# Substitutions in a minibinder against a putative pterin-4-alpha-carbinolamine dehydratase

The target is a putative pterin-4-alpha-carbinolamine dehydratase from Pseudomonadota.

Target sequence: MISKLTASERQAALAALPLWAEIPDRDAIHRSLRFKDFNAAFAFMTRVALMAEKMDHHPEWSNVYNRVDITLSTHDAGGLSERDLALAQFIDAAAPE

Starting binder sequence: EISIISIEVEKDEDSYTLRVKFKGDDDHELSKEELESIASDAKKFASIAGKPAKATATIQKNADGKEYELIINFSAKKKKKKQ

Backbone model:
């Protein structure tokens, strides 16, 4: 069973994820990414989709051309969980500099 | 603006199927070369789980001519043991 991060766990996680921002009024984090073109954004989203399926944990996201907006939270936990942290780390590693 | 409408992943026994729906620009229809480039790049990620995979990619245009569906099937299936 996945549980929500405690307050101290949440603080440590956010410190380790400086490219992600908290969303006002929601226990969730958000990152906006920009790519060279659609092909690059598409390739990135494909990589993330496969990892999300492997983890059984999926992002809330959207794409327009070279932009991808990603929000992570765990509905079953009612907020951020360790699954969000793992996926955020994967996203950061998969994203271009 | 071209944009992704949805990405659906279906896991089967030893394979994954990705269905990516995207729409093109109202003023710009994607060329055959652009579609082939998208499919080719998608196949490069067939080994995302760190394992080699066979990949096929097919791209189709919807009847309205403005939405496309890319279907990527990849399999890590190997002959491991006797049955």
């Amino acid at each position: 069973m996945i549980s929500k991060l405690t307050a101290s766990e949440r603080q440590a996680a956010l410190a380790a994820l400086p490219l992600w921002a908290e969303i006002p009024d929601r226990d969730a984090i958000h990152r906006s990414l920009r790519f060279k073109d659609f092909n690059a954004a598409f390739a990135f989203m494909t990589r993330v989709a496969l990892m999300a399926e492997k983890m059984d944990h999926h992002p809330e996201w959207s794409n327009v051309y070279n932009r991808v907006d990603i929000t992570l939270s765990t509905h079953d936990a009612g907020g951020l969980s360790e699954r969000d942290l793992a996926l955020a780390q994967f996203i950061d590693a998969a994203a271009p500099e | 603006e071209i944009s992704i409408i949805s990405i659906e992943v279906e896991k089967d026994e030893d394979s994954y199927t990705l269905r990516v729906k995207f729409k093109g620009d109202d003023d710009h229809e994607l060329s055959k070369e652009e579609l082939e480039s998208i499919a080719s790049d998608a196949k490069k990620f067939a080994s995302i789980a760190g394992k080699p995979a066979k990949a096929t990619a097919t791209i189709q245009k919807n009847a309205d001519g403005k939405e496309y569906e890319l279907i990527i099937n990849f399999s890590a299936k190997k002959k491991k043991k006797k049955q």

All structures and binding effects described here are computed, and none is measured.

## Round 1: Ile2 to Arg, Ile4 to Asn, Val9 to His

Once these substitutions are in the binder, predicted affinity is far lower, and the starting design remains the parent, the best design so far. In the parent, Ile2 rests against the target's Phe38 and Tyr65, Ile4 against Phe38, Phe42, Met45 and Asn63, and Val9 against Ala49 and Glu53. The variant cannot be placed reliably on the target, plausibly because polar groups suit this largely nonpolar surface poorly.

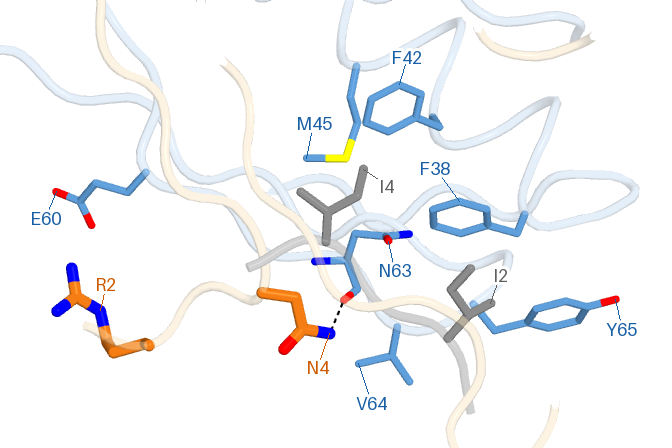
Ile4 to Asn and Ile2 to Arg near target Phe38, Phe42, Met45 and Tyr65, with old side chains gray, new ones orange and target residues blue. Each close-up shows one of several predicted models, with close polar atoms joined by dashes; the text goes by what most predictions agree on, which may be fewer bonds.

## Round 2: Ser3 to Ala, Phe22 to Trp, Phe45 to Glu

This variant is predicted to bind more tightly and becomes the parent. On the binder's second strand, the larger Trp22 keeps target Phe38 and also reaches Phe42. On the helix, Phe45 lies against target Ala43 and Arg47, whereas Glu45 forms a salt bridge with Arg47, meets Leu50 and Phe90, and makes a backbone-mediated hydrogen bond with Lys54. Position 3 stays peripheral. Either the broader ring or the charge pairing could explain the gain.

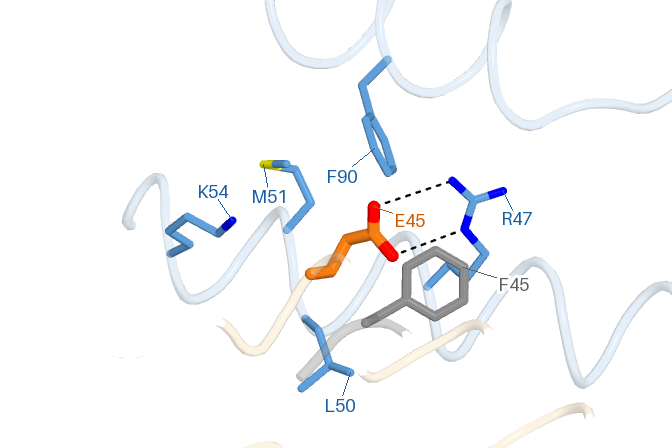
Phe45 to Glu near target Arg47, Leu50, Lys54 and Phe90, with the old binder laid onto the new pose.

## Round 3: Ile2 to Glu, Ile4 to Leu, Glu29 to Asp

For predicted binding, these substitutions are harmful, and the parent stands. Binder Glu2 keeps the backbone hydrogen bond with target Tyr65 but no longer packs against that residue. Leu4, on the first strand, retains Met45 and Asn63 yet loses Phe38 and Phe42. Asp29 gives up only a marginal loop contact with Asn39, so reduced aromatic packing is the likelier cause.

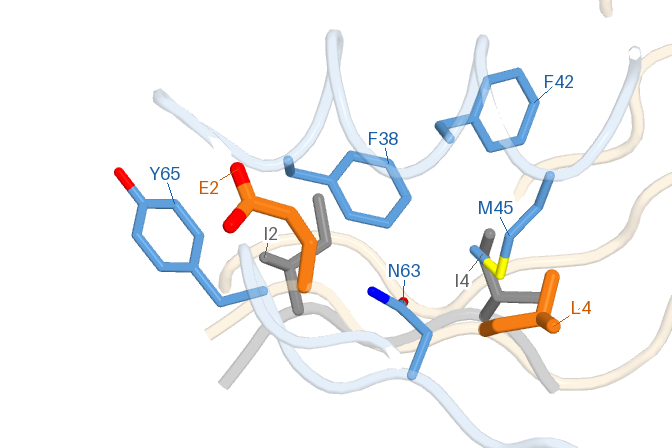
Ile4 to Leu and Ile2 to Glu near target Phe38, Phe42, Met45, Asn63 and Tyr65.

## Round 4: Ile4 to Ser, Val20 to Ser, Leu70 to Ile

With these substitutions in place, computed affinity falls sharply, and the parent is kept. Binder Ser20 and Ile70 still meet target Phe42, but small, polar Ser4 abandons Phe38, Phe42 and Met45 and loses the hydrogen bond to Asn63. Nearby, binder Ile5 takes over from Ile2 against Phe38, and Ile2's backbone bond with Tyr65 disappears, suggesting that the strand has slipped.

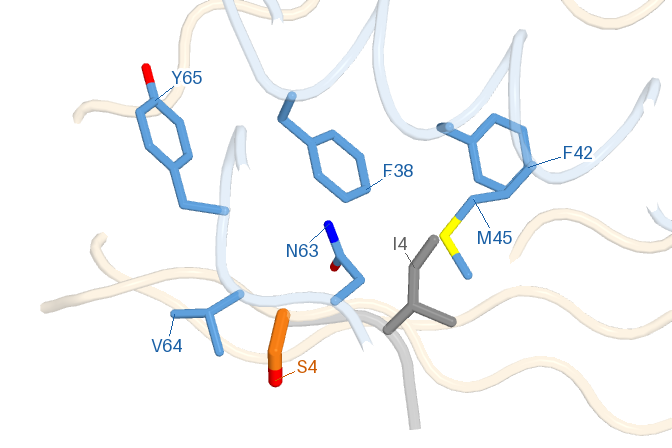
Ile4 to Ser near target Phe38, Phe42, Met45 and Asn63.

## Round 5: Val9 to Tyr, Trp22 to Ile

The modelled binder holds the target more loosely, so neither substitution is retained. Its Tyr9 keeps target Leu50 and Glu53 but loses Ala49, perhaps because a ring fits less closely than valine. Ile22 reaches Phe38 but not Phe42. New contacts from the binder's helix to Asn39, Phe38 and Phe42 apparently fail to compensate.

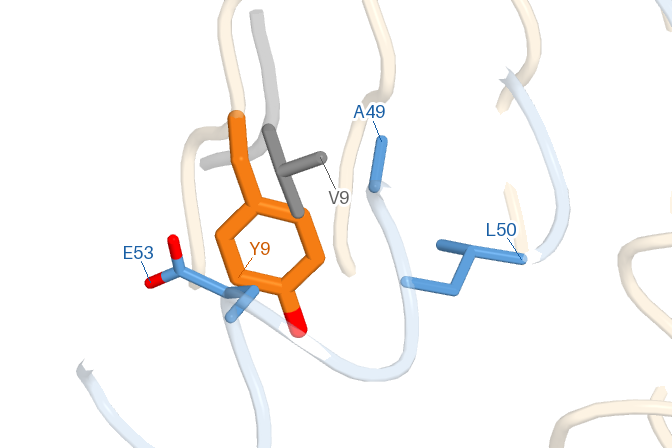
Val9 to Tyr near target Ala49, Leu50 and Glu53.

## Round 6: Ile2 to Val, Ile7 to Tyr, Glu45 to Asp

The predicted effect on binding is severely harmful, and the parent stays. Binder Val2 preserves the contacts of Ile2. Tyr7 keeps target Met45, Ala49 and Trp61 and adds hydrogen bonds to Thr46, but binder Val9 and Tyr16 lose their packing on Leu50. Asp45, a methylene shorter than glutamate, loses the Arg47 salt bridge along with Leu50 and Phe90. Both a crowding ring and a shortened acid are plausible causes.

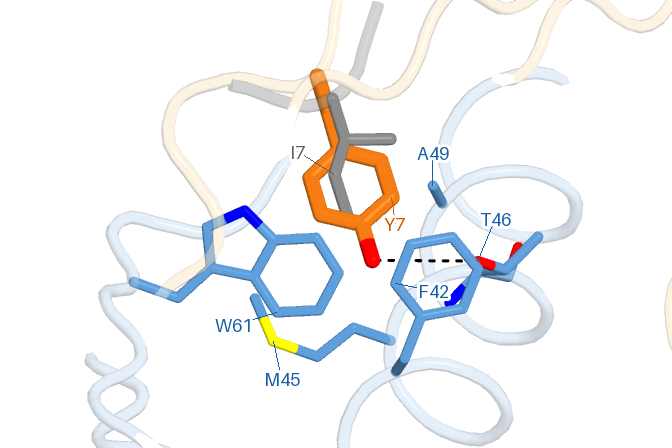
Ile7 to Tyr near target Met45, Thr46, Ala49 and Trp61.

## Round 7: Ile7 to Asn, Leu70 to Phe

Once this pair is in the sequence, expected affinity is lower, and the parent is unchanged. Binder Ile7 spans target Met45, Ala49 and Trp61, while Asn7 retains only Trp61. Phe70, on the fourth strand, meets Phe42 as leucine does. The loss probably reflects an amide replacing hydrocarbon at a nonpolar site.

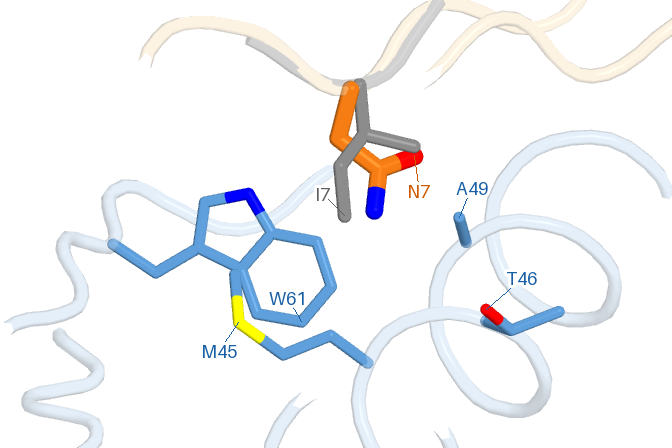
Ile7 to Asn near target Met45, Ala49 and Trp61.

## Round 8: Leu30 to Ile, Ala46 to Leu, Phe74 to His

This variant is predicted to bind about as well as the parent and is not carried forward. The binder's loop residue 30 loses target Asn39, and His74 loses Leu50, while the longer Leu46 reaches Leu50 from the helix. These changes may offset one another, or each may matter little.

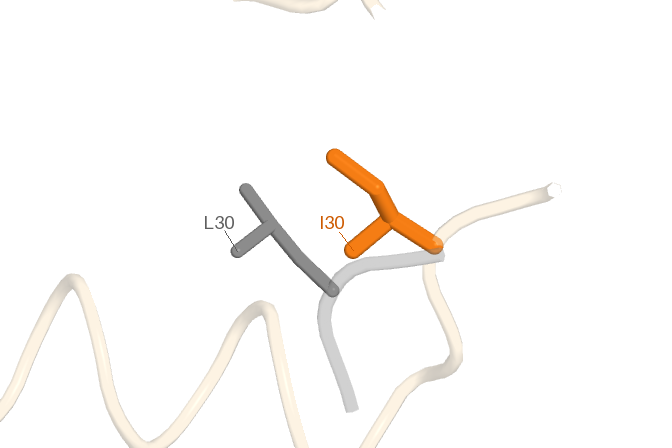
Leu30 to Ile, with the old binder laid onto the new pose and no target residue close enough to be drawn.

## Round 9: Ile4 to Leu, Phe74 to Met

For computed binding, the pair is detrimental, and the parent remains. Binder Met74 preserves the contact with target Leu50, but Leu4 again misses Phe38 and Phe42. Leucine is about as hydrophobic as isoleucine but branches farther from the backbone, so this site appears to select for shape as well.

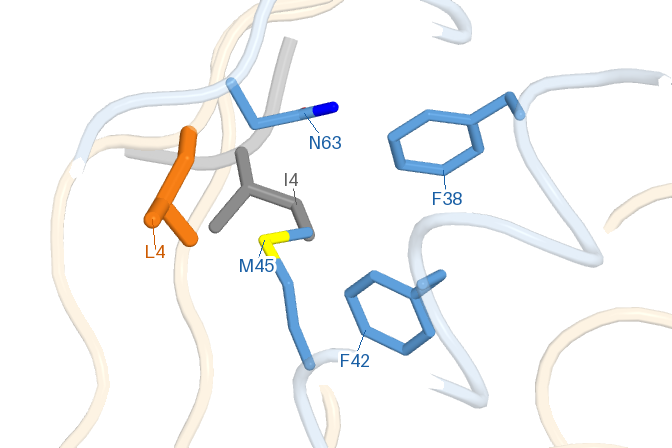
Ile4 to Leu near target Phe38, Phe42, Met45 and Asn63.

## Round 10: Tyr16 to Leu, His28 to Arg

With both substitutions present, predicted affinity is essentially unchanged, and the parent is retained. On the binder's second strand, Leu16 only grazes target Leu50, which tyrosine packs against. Arg28 extends from a previously uninvolved loop position to hydrogen-bond with Asn39, possibly balancing that loss.

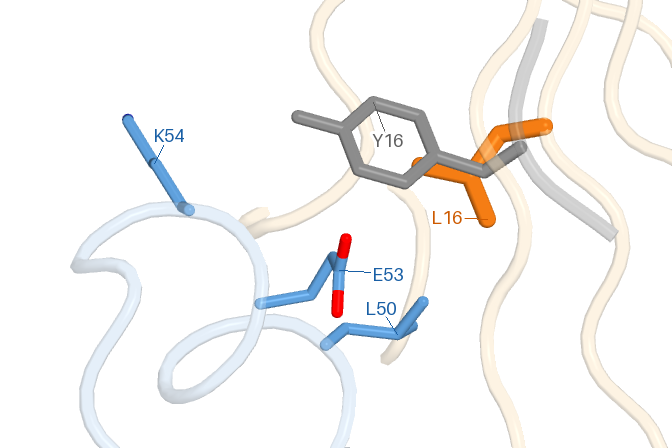
Tyr16 to Leu near target Leu50, Glu53 and Lys54.

## Round 11: Leu18 to Val, Asp41 to Asn, Ile48 to Lys

The variant is expected to bind more tightly and becomes the parent. Binder residue 18 trades target Thr46 for Leu50. Where Asp41 merely brushes Arg47, neutral Asn41 hydrogen-bonds with Asn39 and meets Ala43. Lys48 adds packing against Arg47, although it brings like charges together and Glu45 loses its own packing there. Binder Ser37, Ile38 and Ala42 also engage Asn39, Phe38 and Phe42, respectively, so a better-seated helix may underlie the gain.

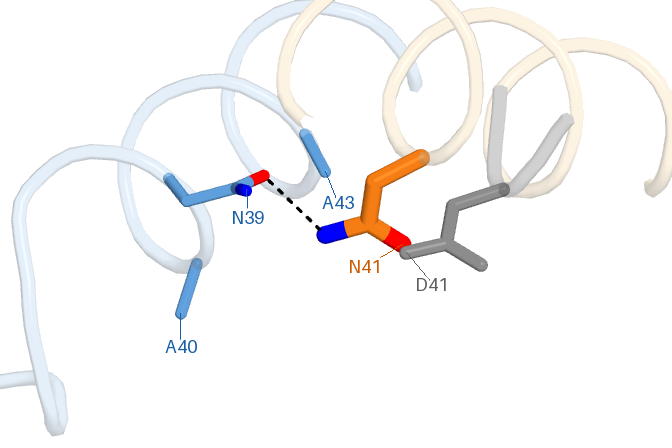
Asp41 to Asn near target Asn39, Ala40 and Ala43, with the old binder laid onto the new pose.

## Round 12: Glu1 to Gly, Ala63 to Lys

For predicted binding, this pair is beneficial, and it enters the parent. Binder Gly1 gives up glutamate's contact with target Val64, and loop position 63 has no lasting target contact before or after. Binder Ala46 newly meets Thr46, but the contacts offer no clear explanation.

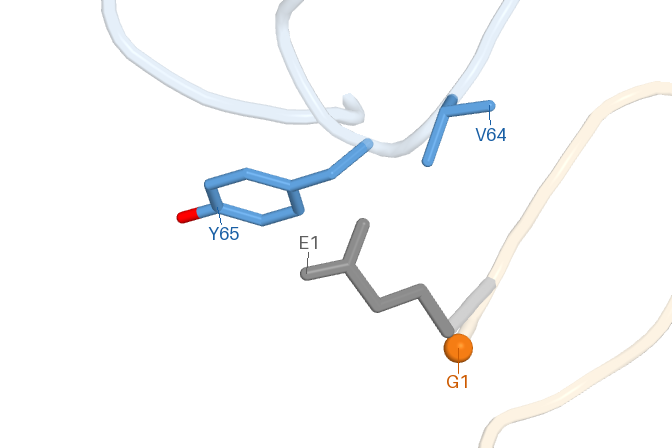
Glu1 to Gly near target Val64 and Tyr65.

## Round 13: Ile4 to Thr, Asp25 to Ser, Ala49 to Val

Once these substitutions are made, modelled affinity is much lower, and the parent stands. Binder position 25 stays clear of the target. Val49, just past the helix, keeps target Arg47, Leu50 and Met51 and adds Phe90, but loses a hydrogen bond to Lys54. Thr4 branches like isoleucine but is smaller and polar, and it only skims Asn63. As with Ser4, binder Ile5 moves onto Phe38 and Ile2 loses its bond with Tyr65, which points toward position 4.

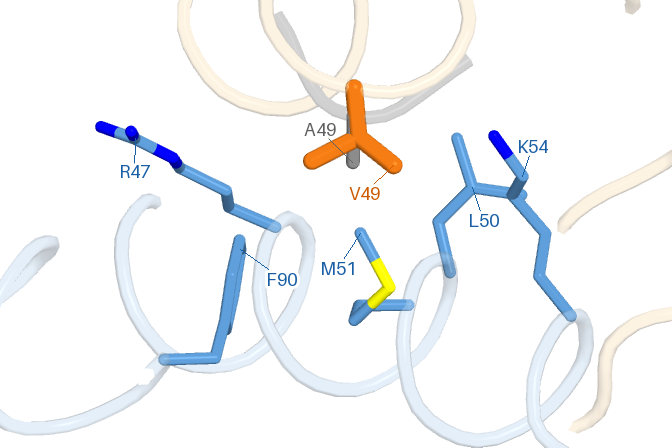
Ala49 to Val near target Arg47, Leu50, Met51, Lys54 and Phe90.

## Round 14: Ile4 to Asn, Val18 to Thr, Trp22 to Val

This variant is predicted to bind far more loosely and is set aside. No dependable arrangement of the complex emerges. Binder Val18 has only glancing contacts in the parent, whereas Ile4 and Trp22 both cover target Phe38 and Phe42, so replacing those two together probably removes the main hydrophobic anchor.

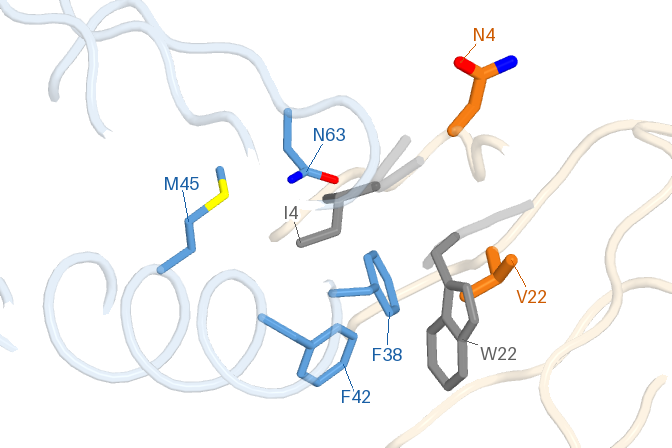
Ile4 to Asn and Trp22 to Val near target Phe38, Phe42, Met45 and Asn63, with the variant laid onto the earlier design's pose.

## Round 15: Ile2 to Pro, Ile7 to Val, Lys11 to Asn

The computed effect on binding is harmful, leaving the parent in place. Binder Pro2 and Val7 keep the partners of the isoleucines they replace, and Asn11 packs against target Glu53, which lysine only grazes. Elsewhere, binder Tyr16 loses Lys54 and Ala46 loses Thr46. The substituted residues' own contacts do not explain the decline.

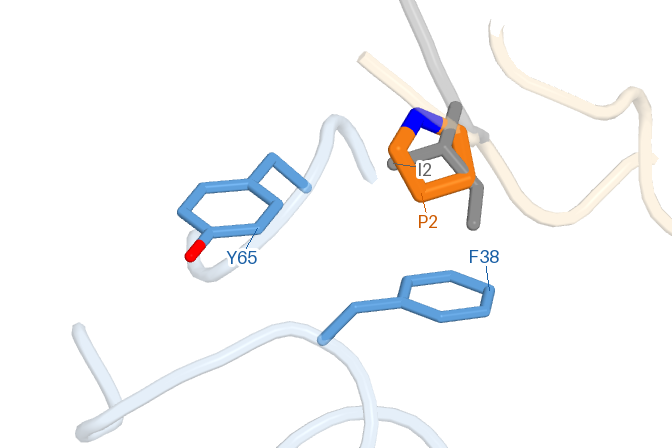
Ile2 to Pro near target Phe38 and Tyr65.

## Round 16: Val20 to Ala, Ala46 to Gly, Ala49 to Val

With these substitutions in the sequence, predicted affinity is higher, and the variant becomes the parent. Binder Ala20 still meets target Phe42, Gly46 retains only slight contact near Thr46, and Val49 keeps Arg47, Leu50 and Met51 without the Lys54 hydrogen bond. Binder Val18 gains Thr46, while Ile7 loses Ala49 and Trp61, and Asn41 loses Ala43. Smaller side chains may let the binder settle differently, but the contacts leave the gain unexplained. Val49's presence here further implicates Thr4 in round 13.

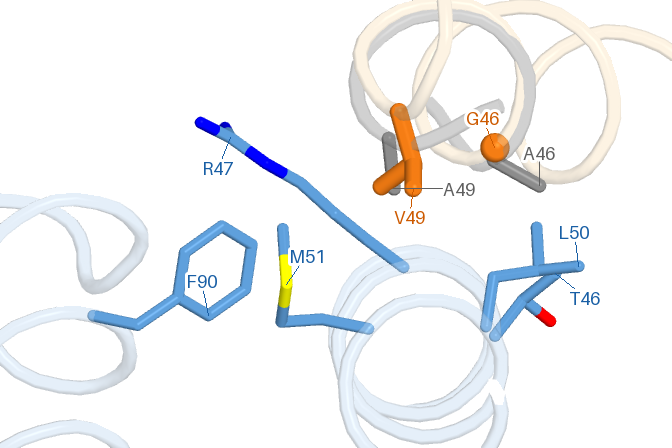
Ala49 to Val and Ala46 to Gly near target Thr46, Arg47, Leu50 and Met51.

## The resulting design

The best design combines the substitutions of rounds 2, 11, 12 and 16. It is predicted to bind far better than the starting design, with a confidently modelled interface.

Final binder sequence: GIAIISIEVEKDEDSYTVRAKWKGDDDHELSKEELESIASNAKKEGSKVGKPAKATATIQKNKDGKEYELIINFSAKKKKKKQ

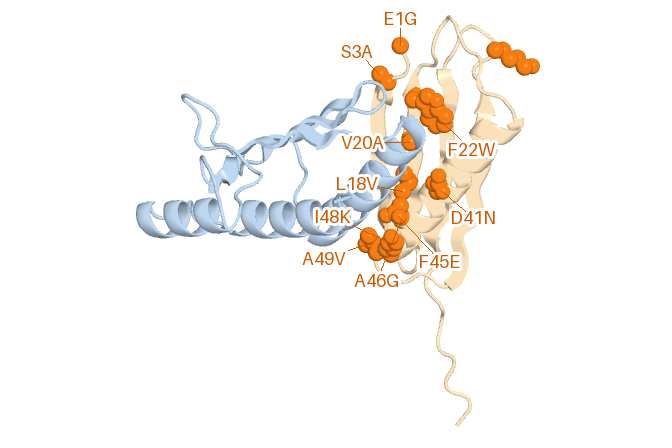
The whole final complex, with the target pale blue, the binder pale orange and side chains that differ from the start as orange spheres.

## What this target wants from a binder

The predictions favor close hydrophobic cover of target Phe38, Phe42 and Met45. Binder Ile4 appears central: every variant carrying Leu, Ser, Thr or Asn there fares worse, although each also has other substitutions. Ile2 adds packing and a backbone hydrogen bond with Tyr65, Ile7 covers Met45, and the broad Trp22 spans both phenylalanines. Binder Ala20, Ile38, Ala42 and Leu70 complete the nonpolar surround of Phe42.

Around target Leu50, the favored design places compact valines at binder positions 9, 18 and 49, supported by Tyr16 and Phe74, which appear more replaceable. Polar groups belong where they have partners: binder Ser37 and Asn41 at target Asn39, and the long acidic side chain of Glu45 at Arg47.

The predictions argue against polar residues at binder positions 2, 4 and 7, bulky rings at 7 and 9, and shortening Trp22 or Glu45. Because no substitution is tested alone, these preferences remain inferences, most consistently supported for isoleucine at position 4.